# Designing a minibinder against a transposase zinc-ribbon domain-containing protein

The target was a transposase zinc-ribbon domain-containing protein from the Bacteroidota/Chlorobiota group.

Target sequence: MIFNKEITDTKLNELFTNKEKCLEFLAELKWTEGFVCKKCGSNNYCSGKTPFSRRCTKCKTEESATSGTIFHHCKFDISKAFYIAYNVCKAKQDLSTYEYARRLSLRQMTCWQFKEKIKKAIEASGEIPENWIEILK

Starting binder sequence: GIKSIEFERYDGNLMAFVEFEDKDGENDTLIIHLSSLSEELRGKSEEESLEIIAEVVKKVIEWHDSKPDFSESEVREIIEKIYEALQQ

Here is the predicted structure of the unmutated complex.
């Protein structure tokens, strides 16, 4: 799996349309460098209770694919959230939240709330990184 | 059924948005990223181009969580509109 430059159109199409594949991708991205338990530092893990989550086998702390990222507690279709993040970070499009709502068949407030999470992540980095995908981690 | 087919062009990117009503009566959207197709289709016949587009469209439909049940004529409409958009 290559995360360092361009995600292919085929992969983007998969990620924009399928929640499970999108969540799988986000897990692969989060743990590209390998698993390190955020509580105890152990590298040993097993599958957690939720899809693509990991549980540290030393301290039993469970970490979801989305925890600590802009996708944490996302209450709507994560593939649509990924589309918004892609647009803002990679395409650098300044679309209104009403336009996102129309394109994705979502409520405007939903799009607005998620866009605010993206803005916060960008501010924490200082600017969108050259490898934009780092915003998603 | 299909409610609209729209396209976005930005800085060499092309995307299609197919708004449709699912089996539960809820609106949803099929999003197709098309940016690499213009280069892939360069020099190909119309027939070859439509077959390549058809494969992309059918895969995206298959991947979609709602499993939209588009008719053959609806799928053809999507394919043909994408081909037209790529000719521009």
């Amino acid at each position: 799996m290559i995360f360092n430059k361009e995600i292919t159109d085929t992969k983007l199409n998969e990620l924009f349309t399928n929640k499970e594949k999108c969540l799988e991708f986000l897990a692969e991205l989060k743990w590209t460098e390998g698993f390190v338990c955020k509580k105890c530092g152990s590298n040993n893990y097993c599958s957690g209770k939720t899809p693509f989550s990991r549980r540290c086998t030393k301290c039993k702390t469970e970490e979801s694919a989305t925890s600590g990222t802009i996708f944490h507690h996302c209450k709507f279709d994560i593939s649509k959230a990924f589309y918004i993040a892609y647009n803002v970070c990679k395409a650098k499009q300044d679309l209104s939240t009403y336009e996102y709502a129309r394109r994705l068949s979502l409520r405007q407030m939903t799009c607005w709330q998620f866009k605010e999470k993206i803005k916060k992540a960008i501010e924490a980095s200082g600017e969108i990184p050259e490898n934009w995908i780092e915003i998603l981690k | 059924g299909i409610k609209s087919i729209e396209f976005e062009r930005y800085d060499g990117n092309l995307m299609a948005f197919v708004e449709f009503e699912d089996k539960d009566g809820e609106n949803d959207t099929l999003i197709i990223h098309l940016s690499s197709l213009s280069e892939e289709l360069r020099g190909k016949s119309e027939e070859e181009s439509l077959e390549i587009i058809a494969e992309v469209v059918k895969k995206v439909i298959e991947w979609h969580d709602s499993k939209p049940d588009f008719s053959e004529s609806e799928v053809r409409e999507i394919i043909e509109k994408i081909y037209e958009a790529l000719q521009q």

Every structure and outcome described here was predicted by a model, not measured in an experiment.

1. With Glu8Lys/Ser36Glu, the binder was predicted to bind less tightly than the starting design, which remained the running best. Binder Glu8 had formed a salt bridge with target Arg103, and binder Ser36 had hydrogen-bonded to target Asp9. The candidate could not be placed reliably on the target. Each substitution brought a like charge toward the old partner, so repulsion was plausible, but neither could be blamed alone.

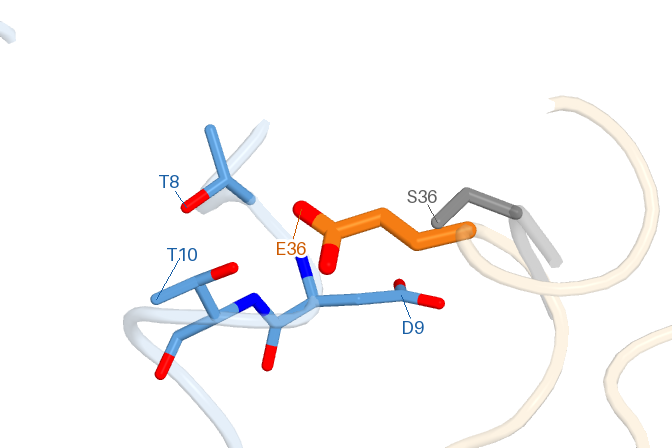
Ser36Glu is overlaid on the earlier design's pose, with the old side chain gray, the new one orange, and target Thr8, Asp9 and Thr10 blue. In every panel, a dashed line is a polar contact in that particular model; the discussion ignores those that don't recur across predictions.

2. Binding-wise, the Asp28Thr/Asp65His candidate was predicted to be impaired, and it was dropped. Asp28, on the binder's third strand, had made a salt bridge with target Lys80, which threonine could not reproduce. Asp65, in a binder loop, had hydrogen-bonded to the backbone of target Thr17 and Lys19, though it lay near the like charge of target Asp77. No dependable pose emerged to show what histidine did there.

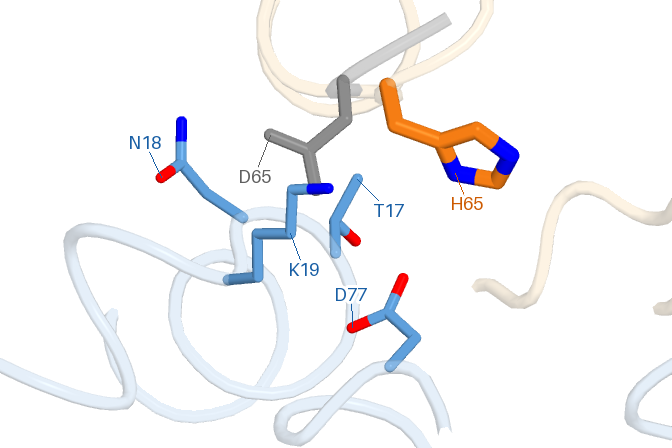
Asp65His is shown with target Thr17, Asn18, Lys19 and Asp77.

3. Given Asp28Asn/Ile31Asp, the candidate was expected to fall short of the running best in binding. Ile31, on the binder's third strand, had rested against target Phe16 and Tyr83. The new complex was uncertain, but placing a carboxylate against aromatic rings was probably costly, as was removing the charge that paired with target Lys80.

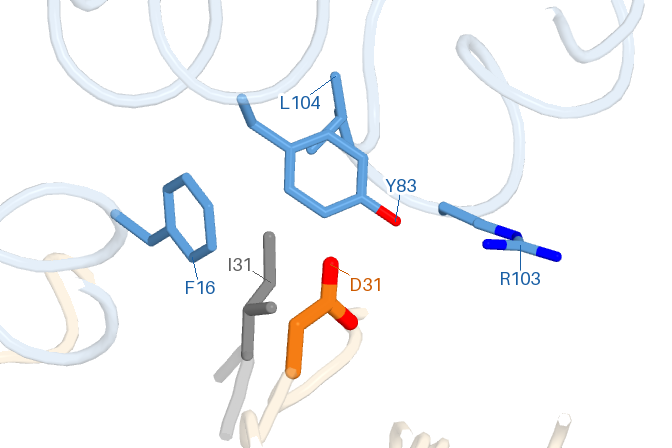
Ile31Asp is shown with target Phe16, Tyr83, Arg103 and Leu104.

4. The Glu8Phe/His64Ser candidate's predicted binding outperformed the running best, and both substitutions were kept. On the binder's first strand, Phe8 gave up the salt bridge to target Arg103 but still lay against that residue, perhaps because an aromatic face suits arginine's flat, charged group. In the binder's loop, Ser64 only grazed target Thr17, where histidine had packed, while binder Thr29 gained contact with target Leu104. The two substitutions' contributions could not be separated.

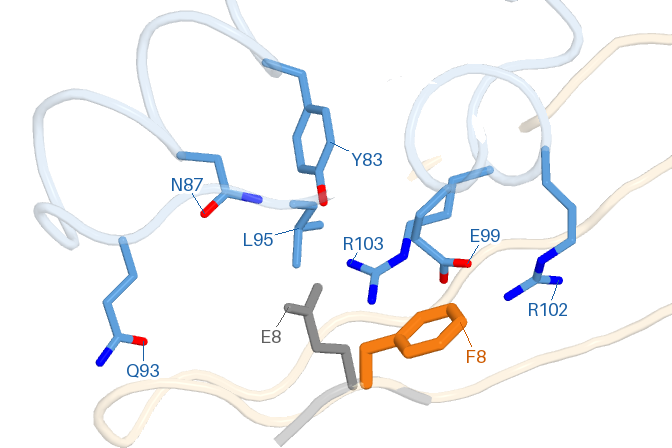
Glu8Phe is shown with target residues including Leu95, Glu99, Arg102 and Arg103.

5. In models of the complex, Tyr10Glu/Asp65Ser bound more favorably than the running best and replaced it. Tyr10, on the binder's first strand, had touched target Ala91. Glutamate instead formed a salt bridge with target Arg103, hydrogen-bonded to target Tyr83 and met target Gln93. Binder Ser65 preserved the hydrogen bonds to the target backbone while removing a negative charge near target Asp77. Better charge matching at either site could have explained the gain.

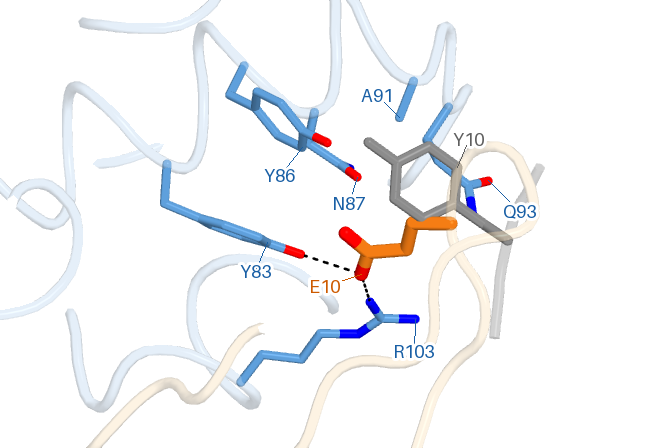
Tyr10Glu is shown with target residues including Tyr83, Ala91, Gln93 and Arg103.

6. Binding was examined for Asn27Ala/Ser65Glu, and the computed result was a large loss relative to the running best. Binder Asn27, on the third strand, had only brushed target Ser105, whereas binder Ser65 had held the backbone of target Thr17 and Lys19. A longer, acidic side chain may have disturbed that close fit, although no trustworthy pose was available to check this.

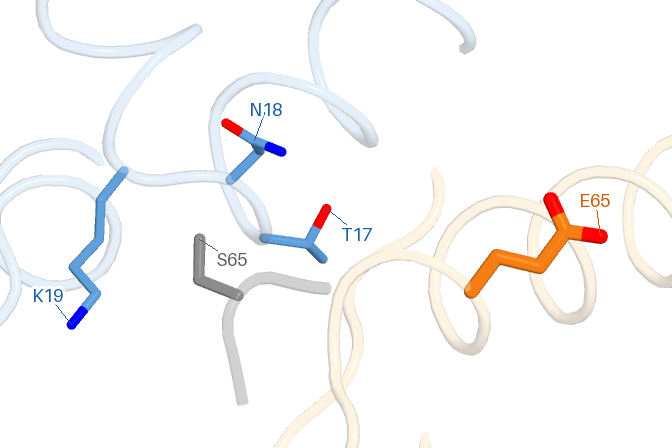
Ser65Glu is overlaid on the earlier design's pose beside target Thr17, Asn18 and Lys19.

7. With Glu10Lys/Asn27Thr/Ile32Tyr/His33Tyr, the binder was predicted to bind far less tightly than the running best. Binder Lys10 found no steady partner, forfeiting the links to target Tyr83 and Arg103. On the binder's third strand, positions 27 and 32 stayed marginal, while Tyr33 exchanged histidine's hydrogen bond to target Asp9 for one to target Tyr86. Binder Met15 also lost target Phe16. The charge reversal was a likely cause, though it was not tested alone.

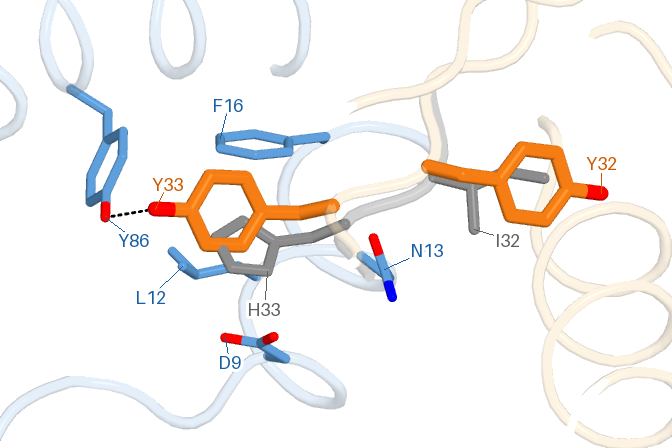
His33Tyr and Ile32Tyr are shown with target Asp9, Leu12, Asn13, Phe16 and Tyr86.

8. Binding-wise, Thr29Val/Trp63Ile was predicted to be improved, and it became the running best. Val29, on the binder's third strand, kept contact with target Leu104 but lost threonine's hydrogen bonds to target Arg103 and Ser105. Ile63, on the binder's second helix, retained packing with target Glu14 and a backbone hydrogen bond to target Asn18, but lacked tryptophan's reach to target Thr10 and Asn13. The contacts, mostly losses, did not explain the improvement.

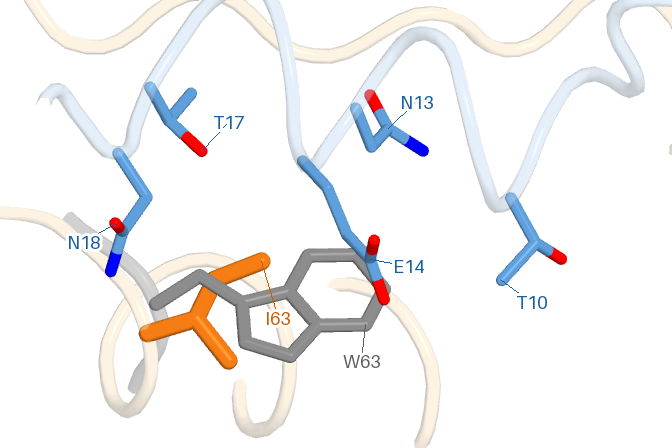
Trp63Ile is shown with target Thr10, Asn13, Glu14, Thr17 and Asn18.

9. Given Ile31Trp/Ile63His, the candidate was expected to fall far short of the running best in binding. The binder's isoleucines had fitted against target Phe16 and Tyr83 at position 31, and target Glu14 at position 63. Their replacements' contacts were unknown because the complex could not be modelled confidently. Tryptophan may have been too bulky for the space beside the two aromatic rings.

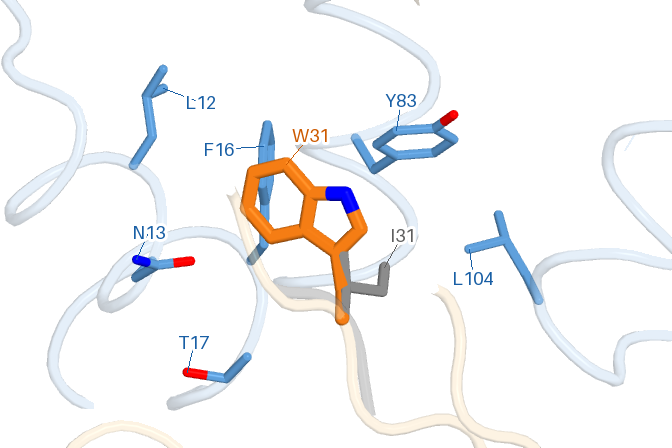
Ile31Trp is overlaid on the earlier design's pose near target residues including Phe16, Tyr83 and Leu104.

10. The Glu10Phe/Asn13Trp/Asp28Leu/Ser65Arg candidate's predicted binding underperformed the running best by a wide margin. It removed the binder's acidic partners for target Arg103 and Lys80 and put a long, positive side chain where serine had met target Lys19. Binder Asn13, on the second strand, had scarcely reached target Lys90. The new arrangement was unresolved, but poorer charge matching offered a reasonable explanation.

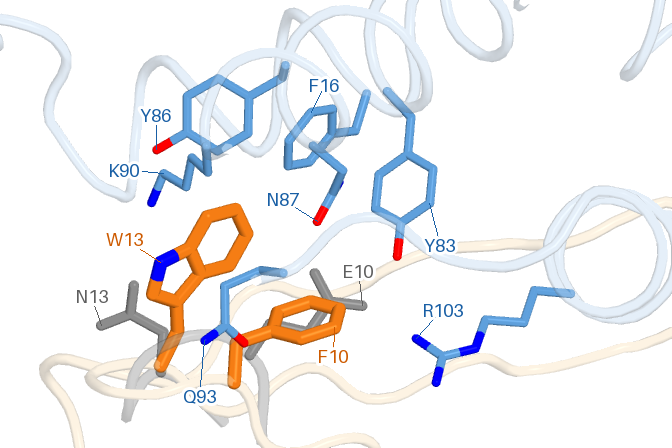
Glu10Phe and Asn13Trp are overlaid on the earlier design's pose near target residues including Tyr83, Tyr86, Lys90 and Arg103.

11. In models of the complex, Phe17His/Ile31Val bound less favorably than the running best. His17, on the binder's second strand, kept phenylalanine's contacts with target Tyr83 and Arg103 and added hydrogen bonds to both. Binder Val31 still met target Phe16 and Tyr83, but binder Met15 lost target Phe16. The extra hydrogen bonds possibly failed to repay the loss of hydrophobic surface.

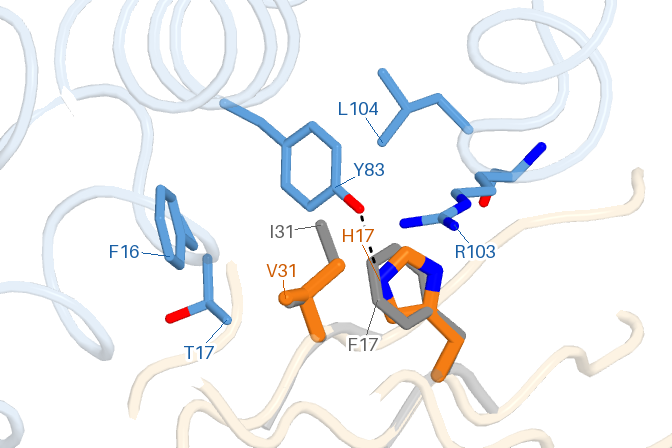
Ile31Val and Phe17His are shown with target Phe16, Thr17, Tyr83, Arg103 and Leu104.

12. Binding was examined for Asp11Gln/Ser65Gln, and the prediction was a large loss relative to the running best. Asp11, in a binder loop, had made only glancing contact with target Lys90. The candidate had no reliable placement. Since neutral glutamine, like glutamate and arginine, accompanied a large loss at binder position 65, length may have mattered beside target Thr17 and Lys19 regardless of charge.

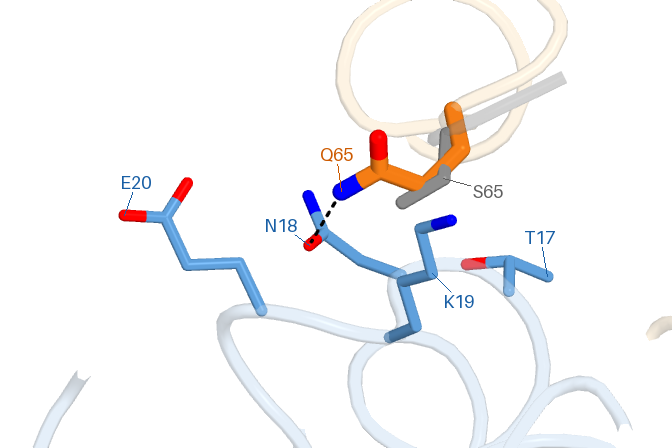
Ser65Gln is shown with target Thr17, Asn18, Lys19 and Glu20.

13. With Glu6Lys/Val60Tyr, the binder was predicted to bind much less tightly than the running best. On the binder's first strand, Lys6 turned a salt bridge with target Arg102 into a meeting of like charges. On its second helix, Tyr60 kept valine's contact with target Asn13 and added a hydrogen bond. However, binder Ile31 lost target Phe16, and binder His33 lost its hydrogen bond to target Asp9 and its contact with target Leu12. Both repulsion and displacement by the larger ring may have contributed.

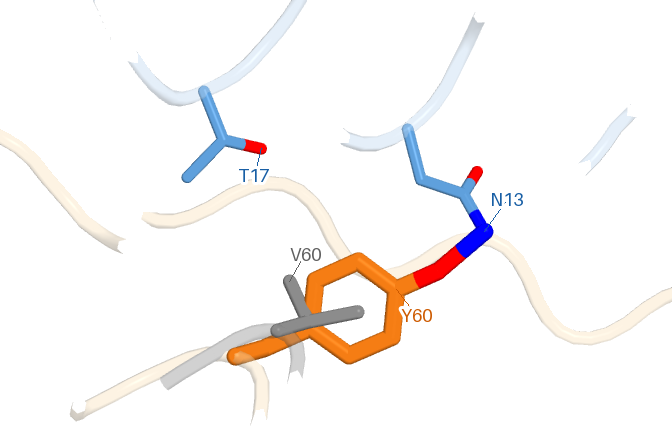
Val60Tyr is shown with target Asn13 and Thr17.

14. Binding-wise, Asp11Glu/Ser36His was predicted to be impaired, leaving the running best in place. Binder Glu11 reached target Ala91, whereas aspartate had merely skimmed target Lys90. His36, on the binder's first helix, lay against target Asp9 and kept the backbone hydrogen bond to it, but lost the one made by serine's side chain. These mixed changes gave no clear explanation.

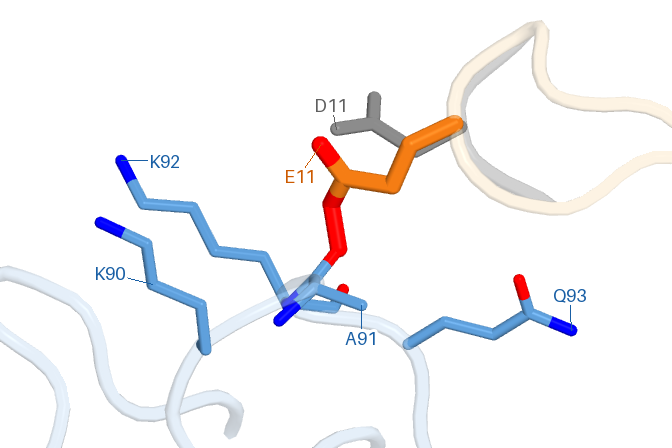
Asp11Glu is shown with target Lys90, Ala91, Lys92 and Gln93.

15. Given Phe8Leu/Glu10Asp, the candidate was expected to fall short of the running best in binding. Binder Leu8 met target Leu95 instead of Arg103. Binder Asp10 hydrogen-bonded to the backbone of target Lys92 and Gln93, leaving target Tyr83 and Arg103. Although both substitutions were conservative, both gave up the arginine, suggesting that shape and reach mattered alongside hydrophobicity and charge.

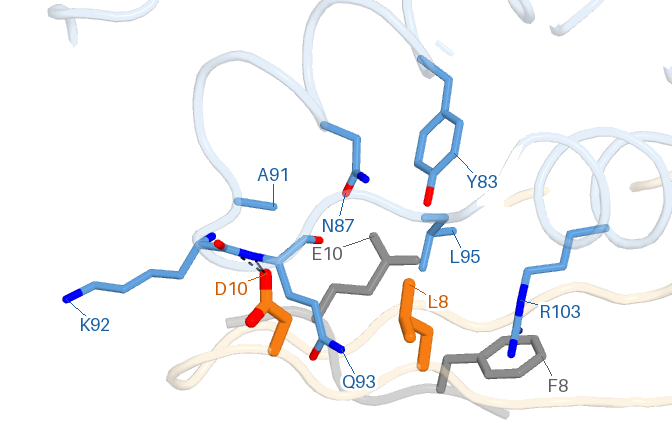
Glu10Asp and Phe8Leu are shown with target residues including Tyr83, Lys92, Gln93, Leu95 and Arg103.

16. The His33Met/Ser36Glu candidate's predicted binding outperformed the running best, and both substitutions were carried forward. Binder Met33 lost histidine's hydrogen bond to target Asp9 but extended its packing from target Asp9 and Leu12 to Asn13 and Phe16. Its flexible, nonpolar chain plausibly suited this partly hydrophobic patch. Binder Glu36 lay against target Thr8 and Asp9 and hydrogen-bonded to the latter's backbone despite their like charges. Ser36Glu had also appeared in candidate 1, so a losing pair did not rule out each of its members.

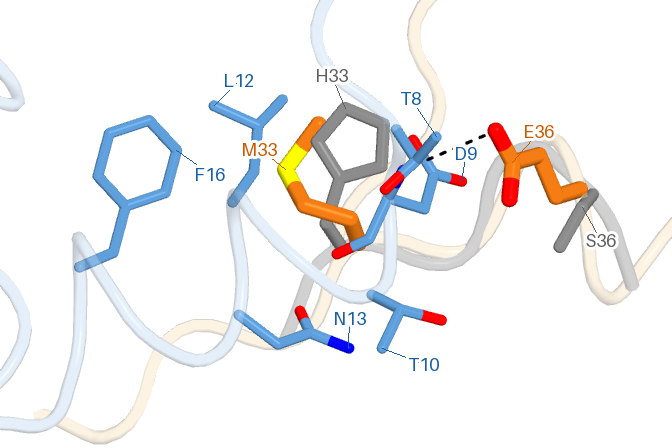
His33Met and Ser36Glu are shown with target Thr8, Asp9, Thr10, Leu12, Asn13 and Phe16.

17. In models of the complex, Phe8Lys/Met33Gln bound less favorably than the running best. Binder Lys8 lost the packing against target Arg103 and sat near the positive charge of target Arg102. Binder Gln33 reproduced methionine's contacts with a more polar group. Elsewhere, binder Phe17, Val29 and Ile31 lost target Tyr83, Leu104 and Phe16, respectively. Repulsion of the lysine would also fit candidate 1, though glutamine may have added to the cost.

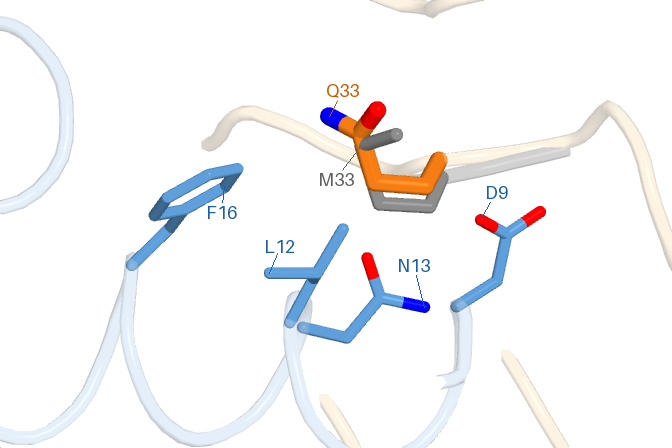
Met33Gln is shown with target Asp9, Leu12, Asn13 and Phe16.

18. Binding was examined for Asp11Asn/Asn13Ile/Glu19Phe/Glu55Ala, and the computed result was a gain over the running best, so all four were kept. Previously marginal binder positions now engaged the target. Binder Asn11 hydrogen-bonded to the backbone of target Ala91. On the second strand, binder Ile13 settled against target Tyr86 and Ala91, and binder Phe19 met target Arg103, where glutamate had only grazed target Ser105. Position 55, on the binder's second helix, made no steady contact before or after. Broader packing probably helped, but no single substitution could be credited.

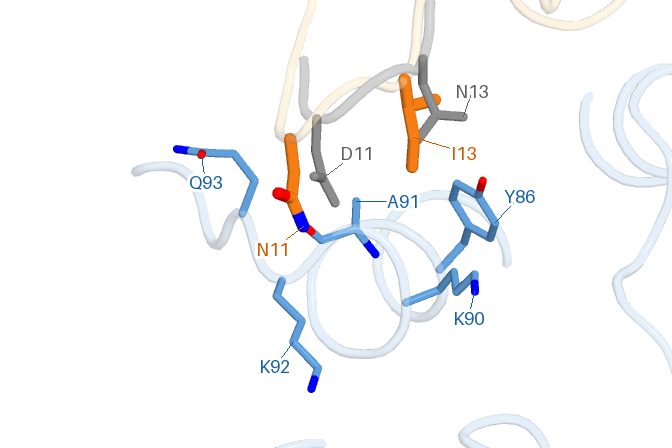
Asp11Asn and Asn13Ile are shown with target Tyr86, Lys90, Ala91, Lys92 and Gln93.

Candidate 18 was the overall best, with a confidently modelled interface and far better predicted binding than the starting design. It combined the substitutions of candidates 4, 5, 8, 16 and 18.

Final binder sequence: GIKSIEFFRENGILMAFVFFEDKDGENDVLIIMLSELSEELRGKSEEESLEIIAAVVKKVIEISSSKPDFSESEVREIIEKIYEALQQ

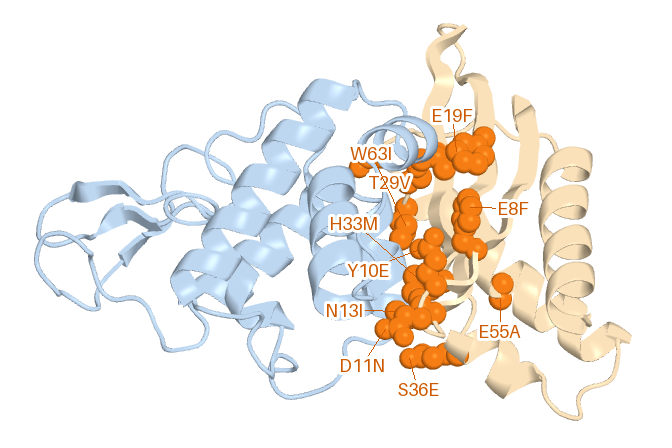
The whole final complex is shown with the target pale blue, the binder pale orange, and side chains that differ from the start as orange spheres.

Because substitutions always came in groups, the preferences at individual positions remained inferences. The predictions favored a hydrophobic binder sheet over target Phe16, Tyr83 and Tyr86, supplied by binder Ile13, Met15, Phe17, Ile31 and Met33. Around target Arg103, they favored aromatic rings at binder positions 8, 17 and 19, together with a glutamate at position 10 long enough to form a salt bridge. Acidic side chains at binder positions 6 and 28 paired with target Arg102 and Lys80.

Beyond the sheet, the favored design relied heavily on backbone hydrogen bonds: binder Ser35 and Glu36 to target Asp9, binder Ile63 to target Asn18, and binder Ser65 to target Thr17 and Lys19. Modest aliphatic side chains at binder positions 60 and 63, and a small, neutral one at 65, appeared to suit that close approach.

The predictions disfavored binders with lysine at positions 6, 8 or 10 near the target's arginines, without the acid at 28, or with bulky side chains at 60 or 65. They also disfavored candidates that made positions 17 or 33 more polar, or that replaced Ile31 with a charged, larger or smaller residue.